The target was ribosome maturation factor RimP from Porphyromonas.

Target sequence: MSLDTAIIEKYIQELLSPEEFIVKITLSPSNDIDVIIDSEKGITIERCVTLSKEFEKSFNRDETDFSLQIGSACLTSPFSHPRQYQKHIGKPVRVITKEGVRFDGVLKSYNENSFCVVCSELVKSPDGRHRKRHYQDVEHIFRYEEIKSTTYRFD

Starting nanobody, numbered sequentially along the chain: QVQLVESGGGLVQAGDSLRLSCAASGRTISDYDMAWFRQAPGKEREFVAAIIDDDGFPYYADSVRGRFTISKDNAKNTVNLRMNSLKSEDTAIYYCAAVESRGKLVFGNPDEYDYWGQGTQVTVSS

This is the structural model for those sequences.
């Protein structure tokens, strides 16, 4: 059976636990397979090794010559899957929109279409009154297609 | 407070490259969002490029994307703008701008930035 990404995805998906998911699969013309996995609870190097061994049991290397790399998403990489938001609920994130606006705030919630970040923002002065700086928590809801990147912010 | 001084401007021909530098003093640039703006005669100041924090992702105006590169040099406390494939439309006074990092920033709005250099002239002849 020749390799393609749909077949690789199917076999990997059957090996994953419910909280684990595929972030990215690449397949080169020379059958170099690179799979990035992530988990709502985090994923260990040992788990990636176990997945590699189990995938290799599914394919006969004598019939199909391939190289395989299964790894986890880098903590500092931009989020590329909605489920990566789960483990960052309540944590600081940086959102950059396609329109060129940066939001630094705390990730409150997410779903398949959107996510919510709470940012501390300056409030405009009251009408005809003292001009004082005041910060207020503001909720922002983003659709994923509006976003250039979302990353975890180490502080 | 931070003080900004631009350098590296000059007269060049279309297709040439030029490197602008913005030297900061008084504070380290690690706590600042930094940007380059430019202003051509008779026009309003326009956004060129921004770099956010030390590890921030650079952001470019569409008119310069692929031709200009913004970078920080923390050891020298400078922000640089390398400009390749210069066009006559790039003729302007180029300004370095800075603001203390904060939760929300509209990169292209000059009113967001508190600190400005004096500017350096770039003239691109045909």
């Amino acid at each position: 059976m020749s390799l393609d990404t749909a077949i690789i995805e199917k076999y990997i998906q059957e090996l994953l636990s419910p909280e684990e998911f595929i972030v990215k699969i690449t397949l080169s013309p020379s059958n170099d397979i690179d799979v990035i996995i992530d988990s709502e609870k985090g994923i260990t190097i040992e788990r990636c090794v176990t997945l590699s061994k189990e995938f290799e049991k599914s394919f006969n290397r004598d019939e199909t010559d391939f190289s395989l790399q299964i790894g986890s998403a880098c903590l500092t990489s931009p989020f590329s899957h909605p489920r990566q938001y789960q483990k960052h609920i309540g944590k600081p994130v940086r959102v950059i929109t396609k329109e060129g606006v940066r939001f630094d705030g705390v990730l409150k919630s997410y779903n398949e279409n959107s996510f919510c970040v709470v940012c501390s923002e300056l409030v405009k002065s009251p009408d005809g009154r003292h001009r004082k700086r005041h910060y207020q928590d503001v909720e922002h809801i983003f659709r994923y297609e509006e976003i250039k990147s979302t990353t975890y912010r180490f502080d | 407070q931070v003080q900004l001084v631009e350098s590296g401007g000059g007269l060049v021909q279309a297709g040439d490259s030029l490197r602008l530098s913005c030297a900061a003093s008084g504070r380290t640039i690690s706590d600042y969002d930094m940007a380059w703006f430019r202003q051509a005669p008779g026009k309003e100041r326009e956004f060129v490029a921004a770099i956010i924090d030390d590890d921030g992702f650079p952001y470019y105006a569409d008119s310069v994307r692929g031709r200009f590169t913004i970078s920080k040099d923390n050891a020298k406390n400078t922000v640089n703008l390398r400009m390749n494939s210069l066009k006559s439309e790039d003729t302007a006074i180029y300004y370095c701008a800075a603001v203390e990092s904060r939760g929300k920033l509209v990169f292209g709005n000059p009113d967001e930035y508190d600190y400005w250099g004096q500017g350096t002239q770039v003239t691109v002849s045909s």

All structures and changes in binding described here were predicted, not measured.

## Round 1: I52E

I52, in the binder's CDR2, lay against target R102. Versus the parent sequence (the best design so far), the I52E variant was predicted to be about as good a binder. The glutamate formed a salt bridge with target R94, perhaps only making up for the lost contact. The edit was not kept.

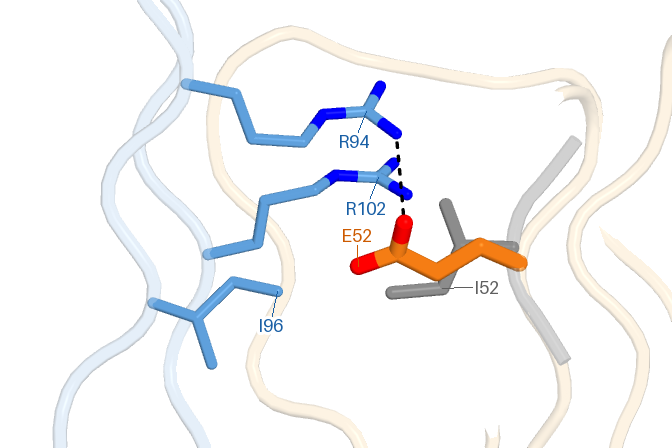
I52E near target R94, I96 and R102, with the old side chain gray, the new one orange and target residues blue. These views use one predicted model apiece and draw its polar contacts as dashes; the text goes by what most predictions agree on, which may be fewer bonds.

## Round 2: S101R + K104S

In CDR3, S101 grazed target R102, while K104 rested against target V101, F103 and E121. Introduced together, S101R + K104S compromised the predicted affinity and were dropped. The variant had no reliable pose. Shortening the lysine may have cost useful packing, or the added arginine may have repelled target R102.

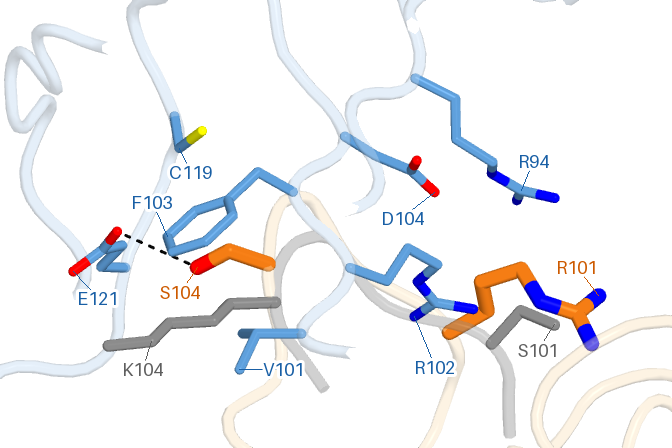
S101R + K104S around target V101, R102, F103 and E121.

## Round 3: K104S + L105Y

K104S was next paired with L105Y in CDR3, where the leucine lay along target R102 and shared a backbone hydrogen bond with it. Computationally, this binder compared unfavorably with the parent sequence, which stayed. Its placement was uncertain. The recurring K104S was a suspect, although neither pair isolated it.

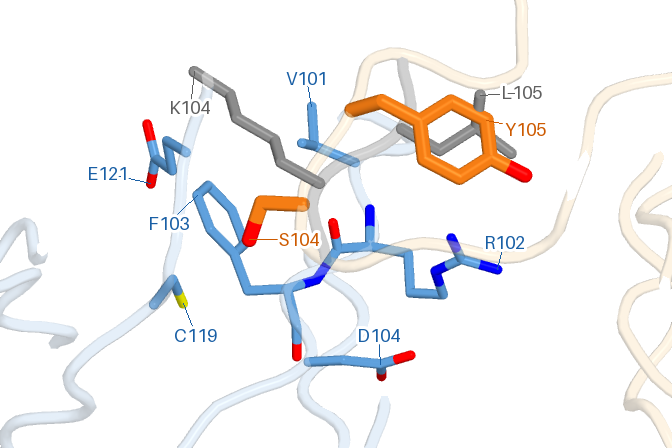
K104S + L105Y around target V101, R102, F103 and E121.

## Round 4: K104Y

K104Y alone replaced the lysine that touched target V101, F103 and E121. Against the target, this form was predicted to perform worse than the parent sequence and was discarded. No dependable pose emerged. Lysine probably suited the spot by offering a flexible carbon chain for packing and a positive tip near an acidic residue.

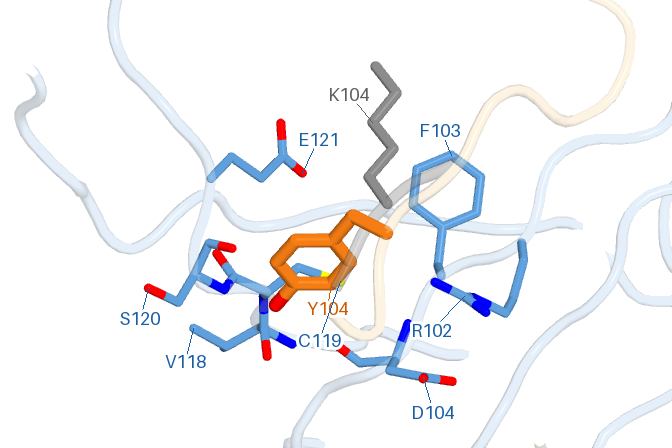
K104Y near target F103, C119 and E121.

## Round 5: F57W + F107Q

F57 in CDR2 touched target K148. F107 in CDR3 covered target I96, G100 and R102, with a backbone hydrogen bond to G100. Versus the parent sequence, the F57W + F107Q variant was probably the weaker binder and was set aside. It could not be placed reliably. Glutamine may have covered that patch poorly, but the bulkier tryptophan could also have been responsible.

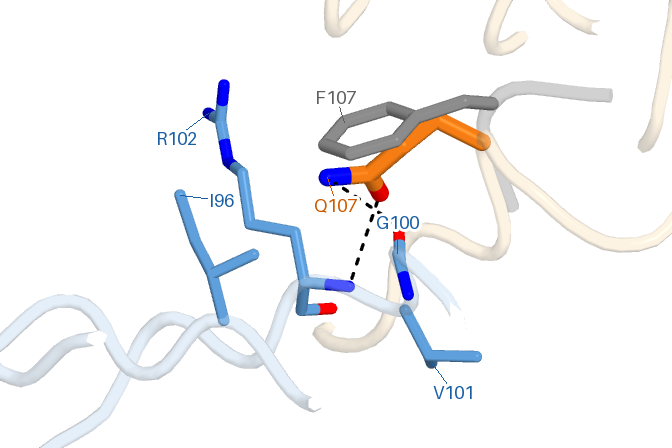
F107Q near target I96, G100 and R102.

## Round 6: D54Y

D54 in CDR2 had no lasting contact with the target. Introduced into the binder, D54Y improved the predicted affinity, and the variant became the parent sequence. The tyrosine hydrogen-bonded to the backbone of target F154. The gain could have come from that bond, from the larger aromatic surface or from removing a charge.

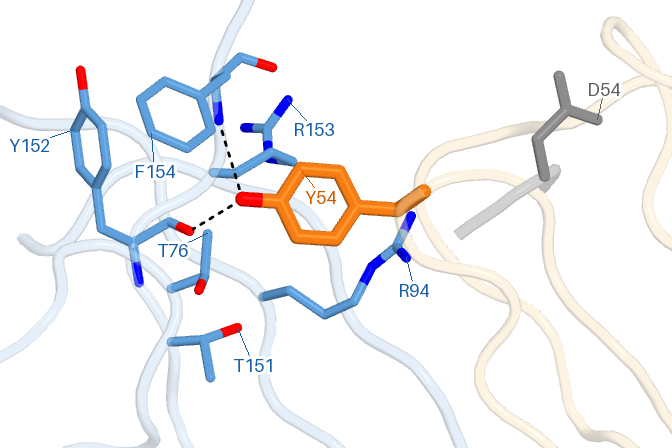
D54Y near target R94, R153 and F154.

## Round 7: G103L

G103 in CDR3 made a backbone-to-backbone hydrogen bond with target D104. Computationally, the binder carrying G103L bound far less favorably than the parent sequence and was rejected. No convincing pose remained. With the backbones so close, there was probably too little room for a large, branched side chain.

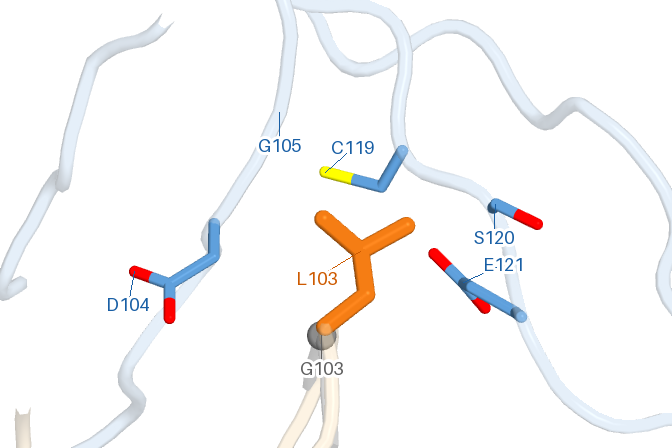
G103L near target D104, C119 and E121.

## Round 8: Y54F + F57L

In the parent's CDR2, Y54 bonded to the backbone of target F154, and F57 leaned on target I96 and K148. The Y54F + F57L form was predicted to perform on a par with the parent sequence, which was retained. Neither new residue held a consistent target contact, so the contacts did not explain this tolerance.

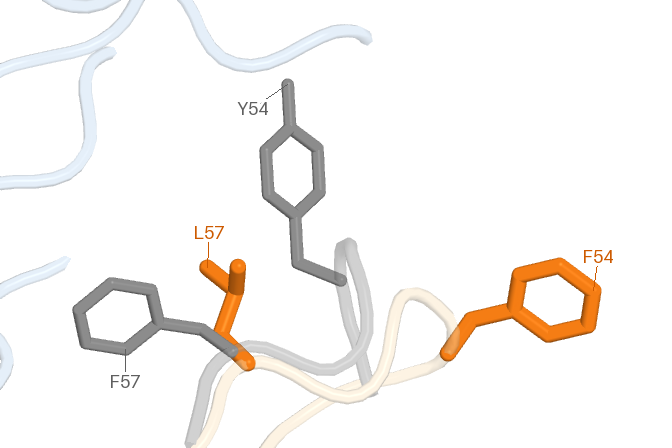
Y54F + F57L, with no target residue close enough to be drawn.

## Round 9: D33Y

D33 in CDR1 formed a salt bridge with target R102. Versus the parent sequence, the D33Y variant was predicted to be a much weaker binder and was dropped. It lacked a trustworthy pose. Tyrosine removed the charge pairing and added bulk, either of which could have disturbed the fit around this arginine.

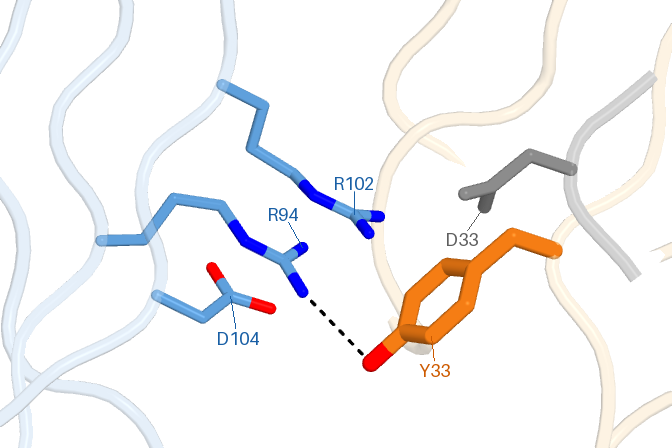
D33Y near target R94, R102 and D104.

## Round 10: Y54F

Y54F by itself removed the hydroxyl from the tyrosine that bonded to target F154. Predicted affinity was roughly conserved, and the parent sequence stayed. The hydrogen bond disappeared, and binder R102 came near the like-charged target R133. The bond thus seemed dispensable, pointing to the ring or the loss of aspartate as the benefit in round 6.

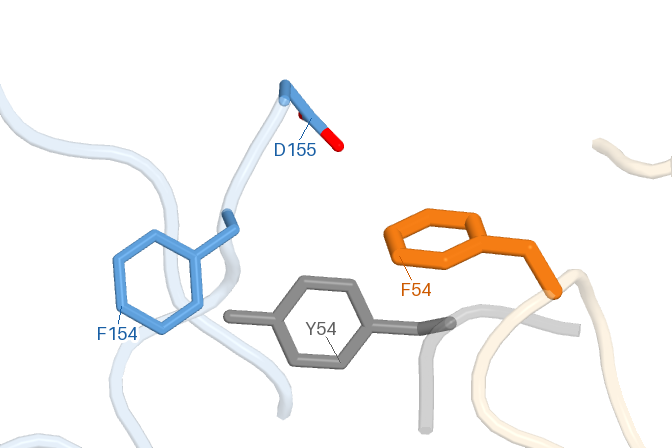
Y54F near target F154 and D155.

## Round 11: P58T

P58 in CDR2 made no sustained target contact. Computationally, the binder carrying P58T compared favorably with the parent sequence and replaced it. The threonine had no steady contact either, but binder D55 gained a salt bridge with target R94. Removing proline's backbone constraint may have let the loop settle closer to that arginine.

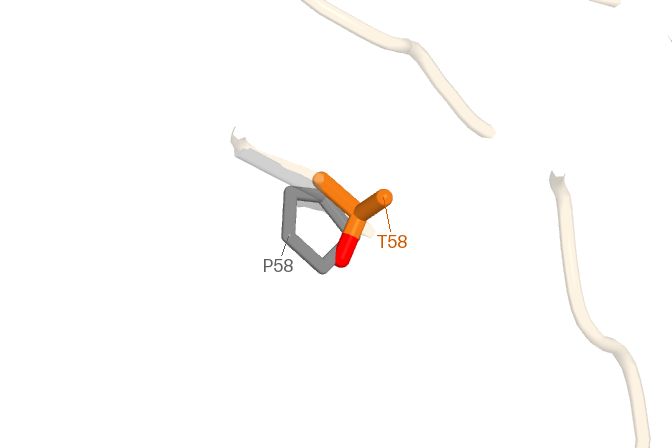
P58T, with no target residue close enough to be drawn.

## Round 12: F57M

F57M replaced the CDR2 ring that rested on target I96 and K148. This form was predicted to perform worse than the parent sequence and was not kept. Methionine still reached target I96 but lost K148. That loss was an incomplete explanation, since leucine had given up both contacts without evident cost in round 8, in a different background.

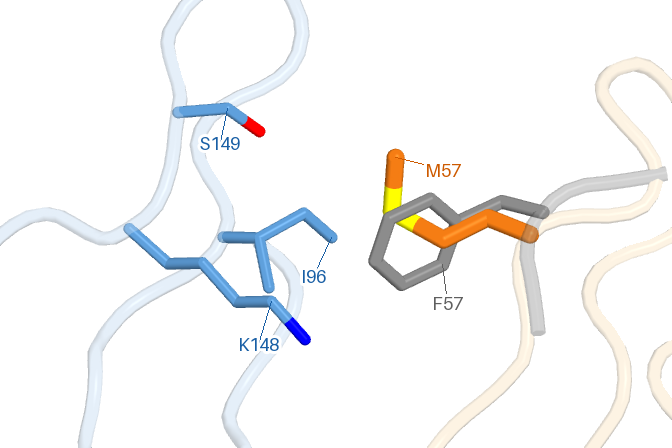
F57M near target I96, K148 and S149.

## Round 13: I52T + G103A

By now, I52 in CDR2 only brushed target R94 and R102, while G103 in CDR3 retained its backbone bond to target D104. Versus the parent sequence, the I52T + G103A variant was probably the stronger binder, and both edits were carried forward. Both positions kept their contacts, and binder D55 now also nestled against target R94. Alanine may have steadied CDR3 while fitting where leucine apparently could not, or threonine may have helped CDR2 settle. Neither edit was tested alone.

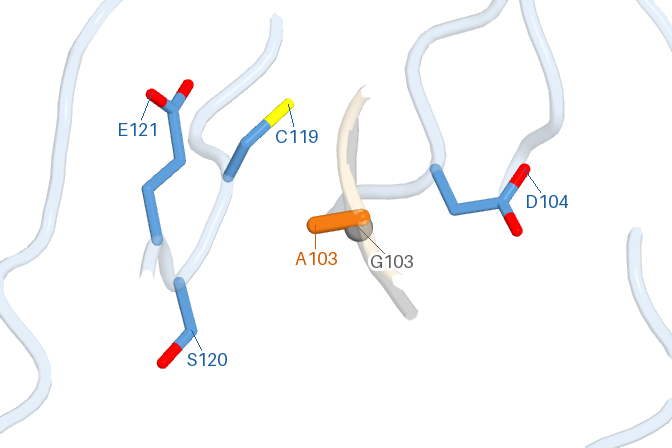
G103A near target D104, C119 and E121.

## Round 14: T52W + L105E

T52 in CDR2 lightly touched target R94 and R102, and L105 in CDR3 lay against that same R102, hydrogen-bonded through its backbone. Together, T52W + L105E severely compromised the predicted affinity and were discarded. The pose became unreliable. Tryptophan may have crowded the target's arginines, or glutamate may have sacrificed leucine's packing despite its complementary charge.

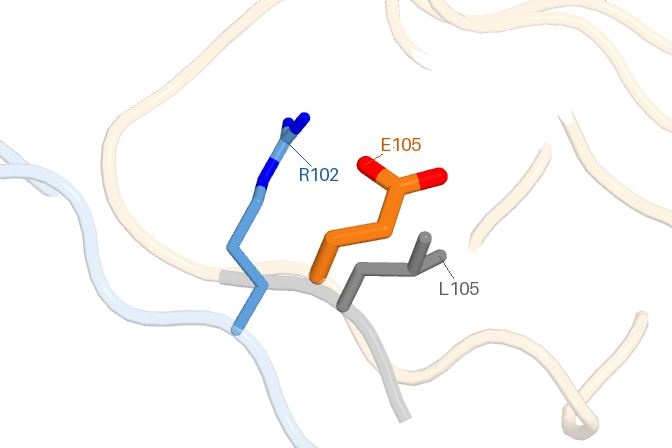
L105E beside target R102.

## Round 15: F57Y

F57Y added a hydroxyl to the CDR2 ring contacting target I96 and K148. Computationally, this binder bound comparably to the parent sequence, which stayed. Tyrosine preserved both contacts, although binder F107 lost touch with target I96. The hydroxyl apparently added little.

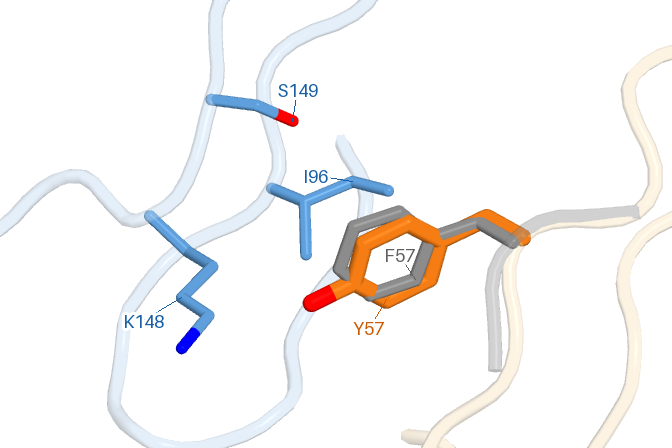
F57Y near target I96, K148 and S149.

## What the predictions favored

The best design came from round 13 and carried I52T + D54Y + P58T + G103A. It was predicted to bind far better than the start, with moderate confidence in the modelled interface.

Final sequence: QVQLVESGGGLVQAGDSLRLSCAASGRTISDYDMAWFRQAPGKEREFVAAITDYDGFTYYADSVRGRFTISKDNAKNTVNLRMNSLKSEDTAIYYCAAVESRAKLVFGNPDEYDYWGQGTQVTVSS

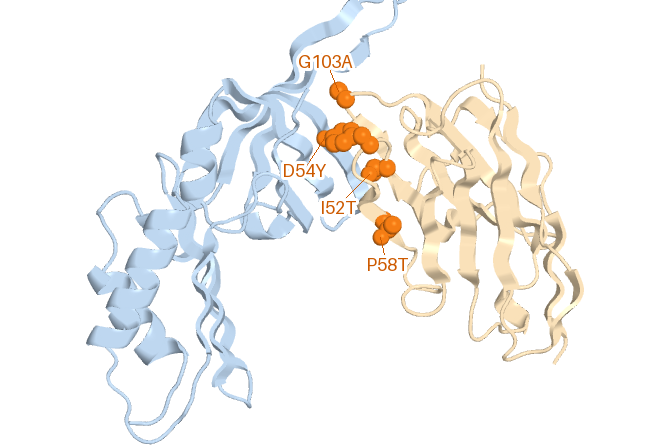
The final complex, with the target pale blue, the binder pale orange and the side chains changed from the start as orange spheres.

The predictions favored a CDR3 running along the target strand from G100 to D104, held by backbone hydrogen bonds from binder residues 102, 103, 105 and 107. They supported a small residue at binder position 103 and lysine at 104. Hydrophobic L105 and F107 also looked worth keeping, although each was changed only alongside another edit.

Acidic side chains suited the target's arginines, with binder D33 pairing with target R102, and binder D53 and D55 with target R94. Binder position 54 favored an aromatic ring over aspartate, and the final tyrosine lay against target R94 and R153. Phenylalanine or tyrosine served at binder position 57, and threonine was preferred to proline at 58.

The clearest things to avoid, by these predictions, were leucine at binder position 103, tyrosine at 33 or 104, methionine at 57, and the combination T52W + L105E.